User: The target is the anaerobic ribonucleoside-triphosphate reductase-activating protein from Bacillota.

Target sequence: MSTVRISGVKKHSSVNGPGVRYVLFFQGCPHNCPGCQNPETHDPMGGTERDTADVIREILQTKYLDGLTFSGGDPLMQPQAVIEIADAAKKAGLNIWLYTGWTFEQILKGAAGETAKEALTRLDVLVDGPFVEKLKTGRAIWRGSDNQRLIDVQQSLKENKVTELPESKVNQE

Starting minibinder: SLEKEIRRSKKEVMRDIEKLKDKEQKEIMEDIFEEFAKLIEKKRKNGILSIRAVKVLASNIREKAKEVQ

Predicted starting complex, target first:
Amino acid sequence: MSTVRISGVKKHSSVNGPGVRYVLFFQGCPHNCPGCQNPETHDPMGGTERDTADVIREILQTKYLDGLTFSGGDPLMQPQAVIEIADAAKKAGLNIWLYTGWTFEQILKGAAGETAKEALTRLDVLVDGPFVEKLKTGRAIWRGSDNQRLIDVQQSLKENKVTELPESKVNQE
Amino acid sequence: SLEKEIRRSKKEVMRDIEKLKDKEQKEIMEDIFEEFAKLIEKKRKNGILSIRAVKVLASNIREKAKEVQ
């Protein structure tokens, strides 16, 4: 087991994905998006260092969860921790969401490194793409700007092409 | 209107939470409600809140409250 630097935890959240989720806010973000709401998460030396074993133990002891959300800065800056925590959470029956400033295509090309490509395989849903203030929208659910996508990761990997979640789960009109 | 939907959704969520018998679960769901209320106010102030977003977020909490009864 490795370590992970985090900026915070929300044990029970309903606004970071469907159902009730344990949210792990990672420290470190390389994207420097204009208008970022969480600039304090950018410094990779900020936050608190935790053993991944301790984080996993806390997740497994937390009742009434449907899933786990990786958020914060950018979790793909620490992809080994994502793999370890996701593997344990999946064994416990939690579905896995991850927010990142990279696009799905960038991750597959190795822009975030080879370990991040492996971490991608552990996810159910990827919310990809940088926050773009000009594309901010009030109709999007669980994303901040229209360029960001909610990607069905396993289906996209199976079909070797991006498959987004159904319209009924993203924009119900 | 957006304001009417916010009030309706908050009332409905709190009503479902108040029906819960388990003290620990009720406290968890009340914290979740506070999170929802804060997000709604933030998005409203920023002019990026829709009626549909309010309904979906409220439904997310309500479905969980009914599931854990």

Reply: Every structure and binding effect here is predicted by a model, not measured.

User: What do the binder swaps Ile32→Leu and Leu57→Tyr do?

Reply: Ile32 rests against target His12 and Val20, while Leu57 only grazes target Ser14, Val15 and Trp142. The pair is expected to enhance affinity and becomes the reference, the design that subsequent swaps build on and are compared with. Leu32 adds target Ser13 and Ser14, and Tyr57 settles against Val15 and Trp142. Fuller packing probably helps, though neither swap can be credited alone.

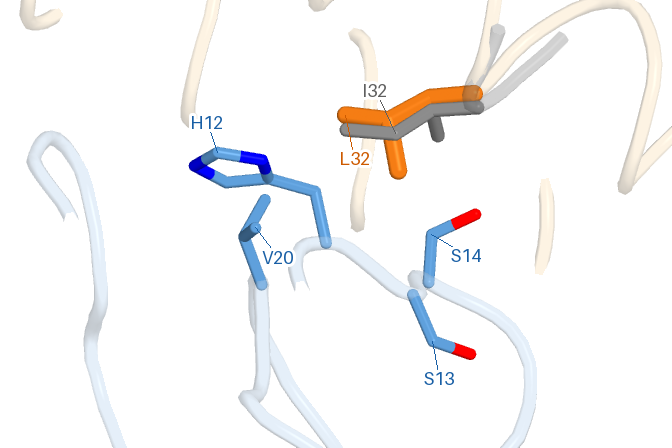
Ile32→Leu, old side chain gray and new orange, with target His12, Ser13, Ser14 and Val20 in blue. Each close-up shows one of several predicted models, with close polar atoms joined by dashes; the text counts only contacts that most of the models share.

User: How about Glu35→Val with Tyr57→Thr?

Reply: Glu35 touches target Lys10 and Val15 and hydrogen-bonds to Ser13 and the Ser14 backbone; Tyr57 covers target Val15 and Trp142. Computed binding goes down sharply. Val35 loses those hydrogen bonds and Val15, while Thr57 keeps its neighbors and gains a backbone hydrogen bond with target Ser14. The smaller side chains may fill this surface less well.

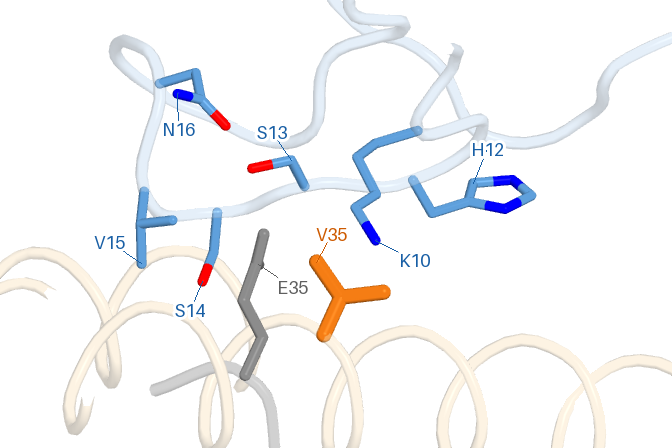
Glu35→Val with target Lys10, Ser13, Ser14 and Val15.

User: And Asn60→Ser?

Reply: Asn60 hydrogen-bonds to the target backbone at Ser14, Gly17 and Gly19, and touches Pro18 and Trp142. Predicted binding is about the same, so the reference stays. Ser60 retains only a contact with Gly19, but binder Tyr57 now reaches target Ile141, which may compensate.

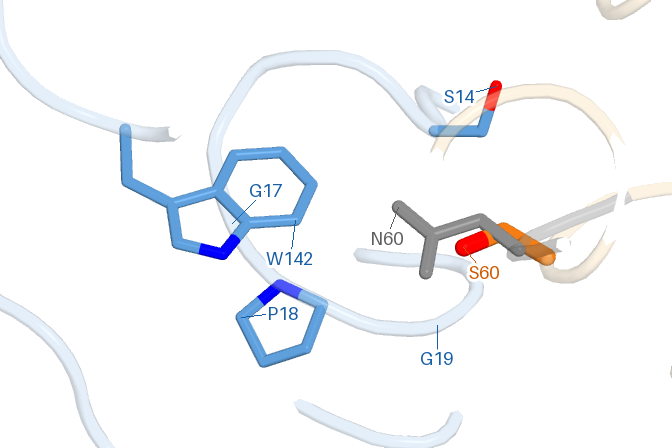
Asn60→Ser with target Ser14, Gly17, Pro18 and Gly19.

User: What about Arg52→Glu with Ala53→Ile?

Reply: Both original residues touch target Ile141, and Arg52 hydrogen-bonds to target Asn171. The candidate comes out level in the prediction. Glu52 has no stable partner, while Ile53 spreads along the target loop from Gly138 to Ile141. That broader contact brings no evident net benefit.

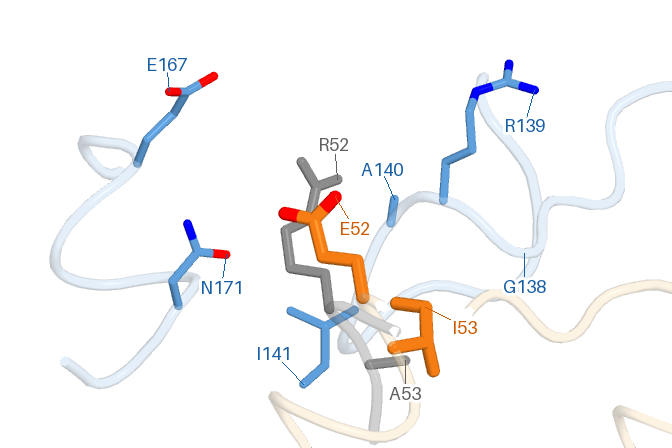
Arg52→Glu and Ala53→Ile with target Gly138 through Ile141 and Asn171.

User: What happens with Ile28→Met and Lys64→Arg?

Reply: Ile28 lies against target His12 and Tyr64; Lys64 touches target Val20 and forms a salt bridge with Asp66. This is a much poorer predicted binder. Those contacts persist, and Arg64 adds a hydrogen bond to the target Tyr64 backbone, although binder Asn60 loses its packing against target Ser14. The contacts do not explain so large a drop.

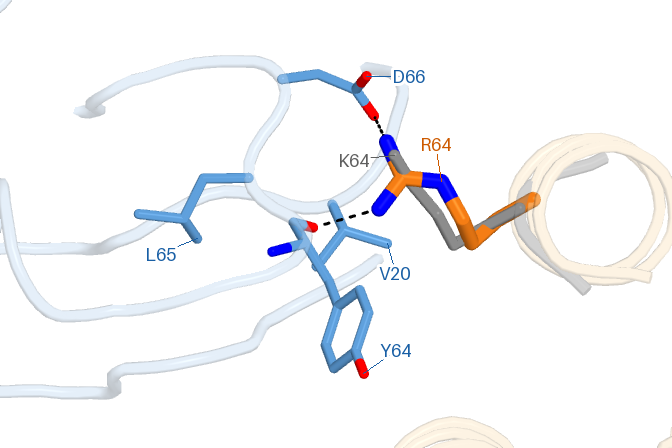
Lys64→Arg with target Val20, Tyr64 and Asp66.

User: And Glu24→Arg with Leu32→Asp?

Reply: Glu24 forms a salt bridge with target Lys63, and Leu32 nestles among target His12, Ser13, Ser14 and Val20. The candidate comes out far behind in the prediction, and the model cannot place it reliably. Arginine may repel Lys63, and burying aspartate where leucine sat is probably costly.

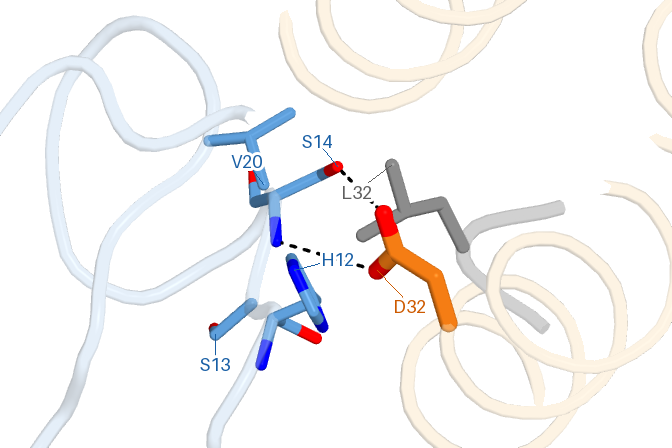
Leu32→Asp with target His12, Ser13, Ser14 and Val20.

User: How do Glu35→Asn and Ile48→Tyr fare?

Reply: Glu35 hydrogen-bonds to target Ser13 and Ser14. Ile48, in a binder loop, touches target Lys136 and shares a backbone hydrogen bond with Gly138. Computed binding hardly moves. Asn35 touches target Lys10 and bonds to the His12 backbone, while Tyr48 lies against target Lys136 and Thr137. The new contacts may stand in for the old.

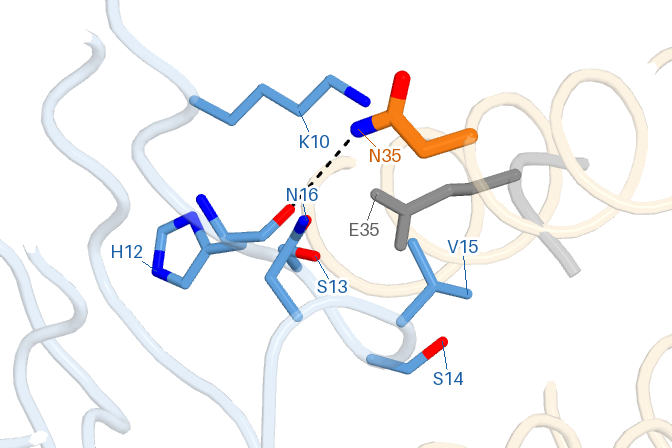
Glu35→Asn with target Lys10, His12, Ser13 and Ser14.

User: What does Arg52→Glu do alone?

Reply: Arg52 contacts target Ile141 and Asn171. Predicted affinity is essentially unchanged. Glu52 only brushes Ile141, suggesting that the arginine's contacts contribute little.

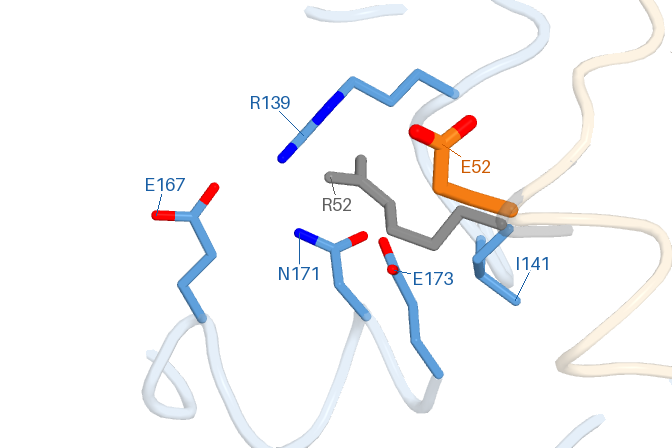
Arg52→Glu with target Ile141, Glu167 and Asn171.

User: And Lys55→Gly with Asn60→Glu?

Reply: Lys55 has no lasting target contact, while Asn60 bonds to the target backbone at Ser14, Gly17 and Gly19. The prediction is roughly a tie. Gly55 also lacks a partner, and Glu60 keeps the Gly19 bond and touches target Pro18 and Trp142. Asparagine's full hydrogen-bond network seems dispensable.

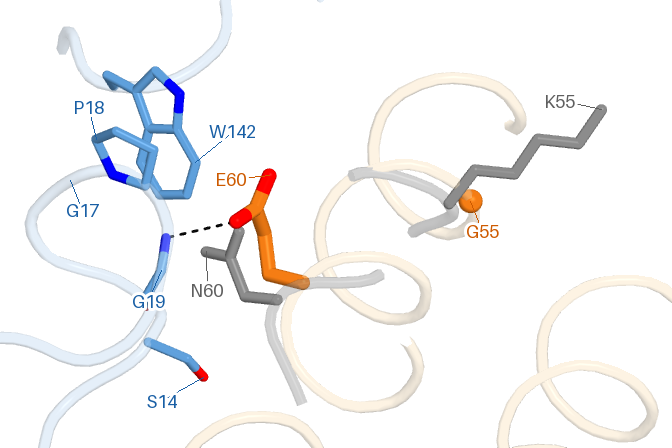
Lys55→Gly and Asn60→Glu with target Pro18, Gly19 and Trp142.

User: What about Gln25→Ala?

Reply: Gln25, in the binder's second helix, leans on target Tyr64. Computed binding goes up, and Ala25 joins the reference. It still touches that tyrosine. Alanine may supply the contact with less flexibility to lose, while also favoring the helix.

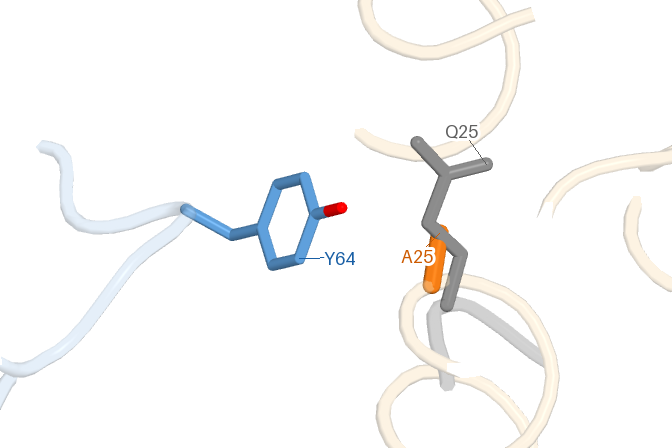
Gln25→Ala with target Tyr64.

User: How does Asn60→Phe fare?

Reply: Asn60 fits against target Ser14 and Gly17 through Gly19. The swap is expected to reduce affinity. Phe60 touches target Pro18, Gly19 and Trp142 but loses the hydrogen bonds, and binder Leu32 and Ile61 lose contact with target Ser14. Since serine is tolerated here, the ring's bulk is a likelier cause than the missing bonds.

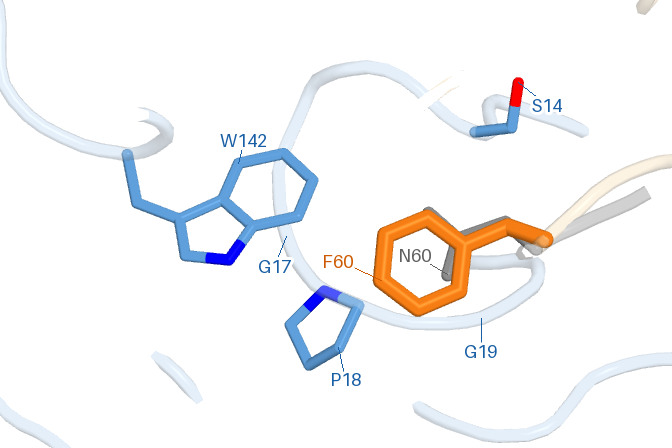
Asn60→Phe with target Ser14, Pro18, Gly19 and Trp142.

User: And Glu35→Leu with Lys64→His?

Reply: Glu35 bonds to target Ser13 and Ser14; Lys64 touches target Val20 and Tyr64 and pairs with Asp66. Computed binding falls steeply, with no dependable arrangement of the complex. Leucine's side chain cannot hydrogen-bond, and mostly neutral histidine is a poor salt-bridge partner, so either or both could be responsible.

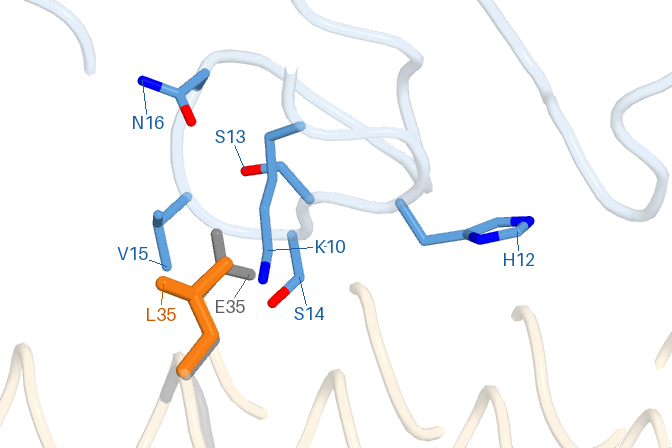
Glu35→Leu with target Lys10, Ser13, Ser14 and Val15.

User: What does Glu35→Met do?

Reply: Besides hydrogen-bonding, Glu35 lies across target Lys10, Ser13 and Val15. The candidate is a comparable predicted binder. Met35 preserves that packing without the hydrogen bonds, and binder Leu32 gains a backbone bond with target Ser14. A negative charge appears unnecessary here.

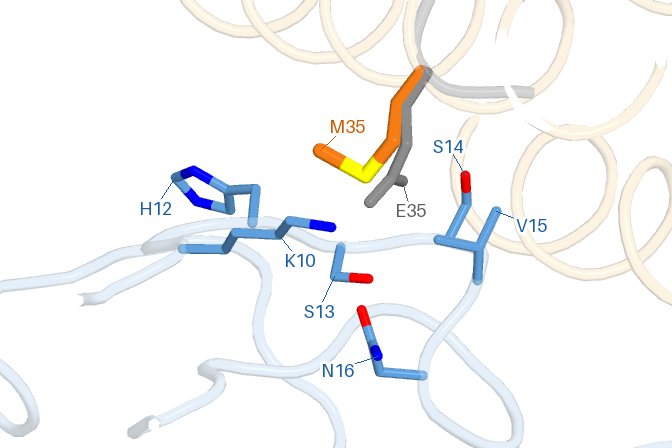
Glu35→Met with target Lys10, Ser13 and Val15.

User: And Glu35→Ser?

Reply: Glu35 again starts out touching target Lys10 and Ser13 through Val15. This candidate comes out behind in the prediction. Ser35 only hydrogen-bonds to Lys10. It is probably too short to reach the target loop, which glutamate, methionine and asparagine all engage.

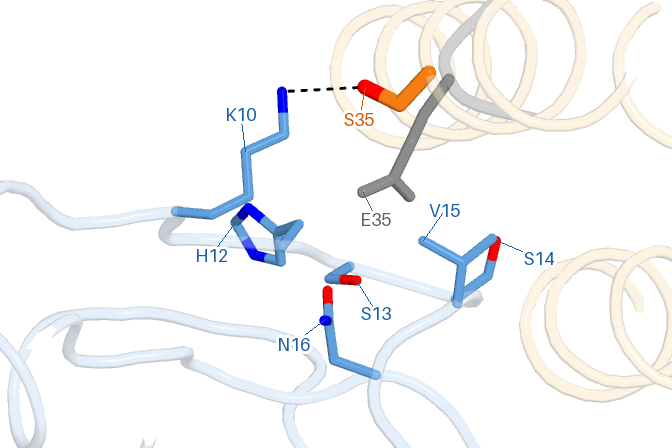
Glu35→Ser with target Lys10, Ser13, Ser14 and Val15.

User: What about Asn46→Glu with Ser59→Arg?

Reply: Asn46 has no consistent partner, and Ser59 just skims target Gln172. The pair gives a better predicted binder and enters the reference. Glu46 forms a salt bridge with target Lys136, while Arg59 rests on target Gln172 and hydrogen-bonds to the backbone there and at Asn171. The longer side chains plausibly extend the interface, though their separate contributions are unknown.

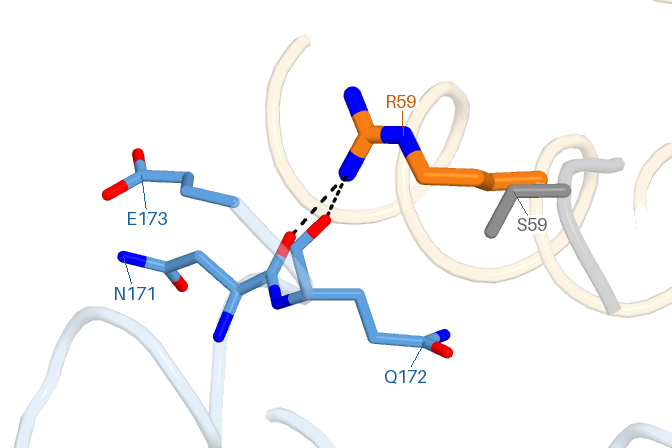
Ser59→Arg with target Asn171, Gln172 and Glu173.

User: How about Glu63→Asn?

Reply: Glu63, in the binder's third helix, makes no sustained target contact. The candidate comes out ahead in the prediction and becomes the reference. Asn63 hydrogen-bonds to the target Gln172 backbone, although binder Asn60 gives up bonds to target Gly17 and Gln172. The new bond may help, as may removing a negative charge near the target's acidic end.

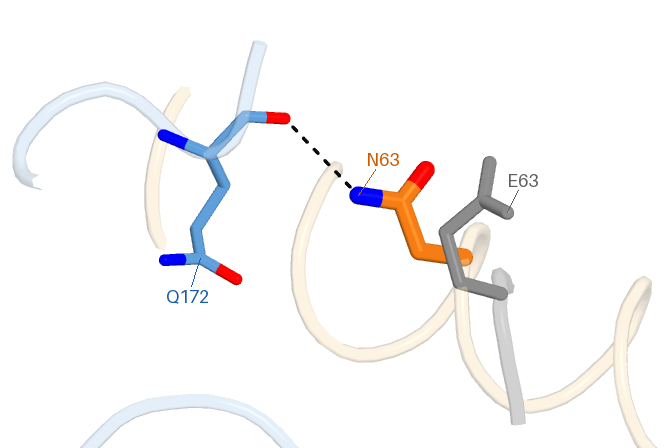
Glu63→Asn with target Gln172.

User: And Ile48→His?

Reply: Ile48 sits against target Lys136 and Thr137. Computed binding holds steady, so isoleucine stays. His48 keeps both contacts and adds a hydrogen bond to the Lys136 backbone, which may merely replace one with water.

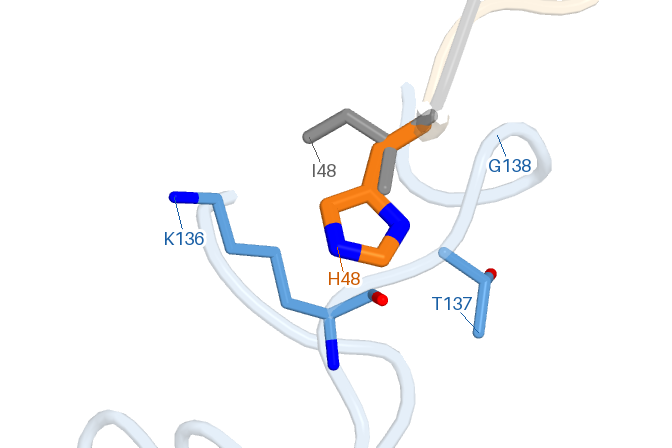
Ile48→His with target Lys136, Thr137 and Gly138.

User: Which design is best overall, and what does this target want?

Reply: The best carries Gln25→Ala, Ile32→Leu, Asn46→Glu, Leu57→Tyr, Ser59→Arg and Glu63→Asn. It is a far better predicted binder than the start, with a confidently modelled interface.

Its sequence: SLEKEIRRSKKEVMRDIEKLKDKEAKEIMEDLFEEFAKLIEKKRKEGILSIRAVKVYARNIRNKAKEVQ

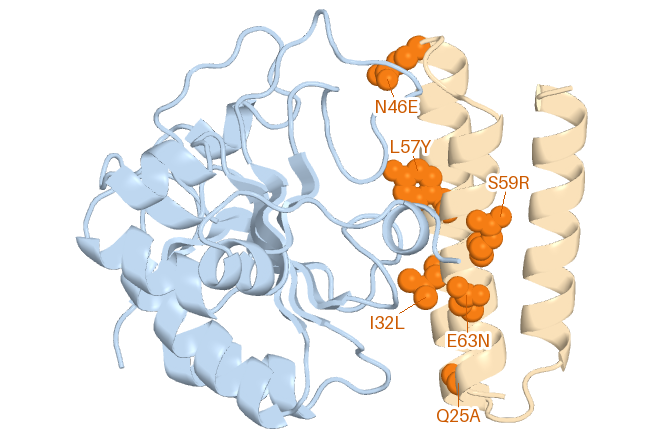
The final complex, target pale blue and binder pale orange, with side chains that differ from the start as orange spheres.

The predictions favor covering the target's His12 to Val20 loop and nearby Trp142 with binder Leu32 and Tyr57 together. Binder position 35 suits a side chain that reaches this loop, such as glutamate or methionine, and position 60 accepts several polar residues. Around that center, they favor a small Ala25 against target Tyr64, an acidic Glu46 by target Lys136 in combination with Arg59, and a neutral Asn63, the latter two donating hydrogen bonds to the backbone of the target's tail. Binder positions 48 and 52 appear tolerant.

The predictions disfavor serine at binder position 35 and phenylalanine at 60. The largest losses come from paired swaps, so the blame is uncertain, but they argue for keeping binder position 32 hydrophobic, retaining Ile28 and Tyr57, and preserving the salt bridges from binder Glu24 and Lys64 to target Lys63 and Asp66.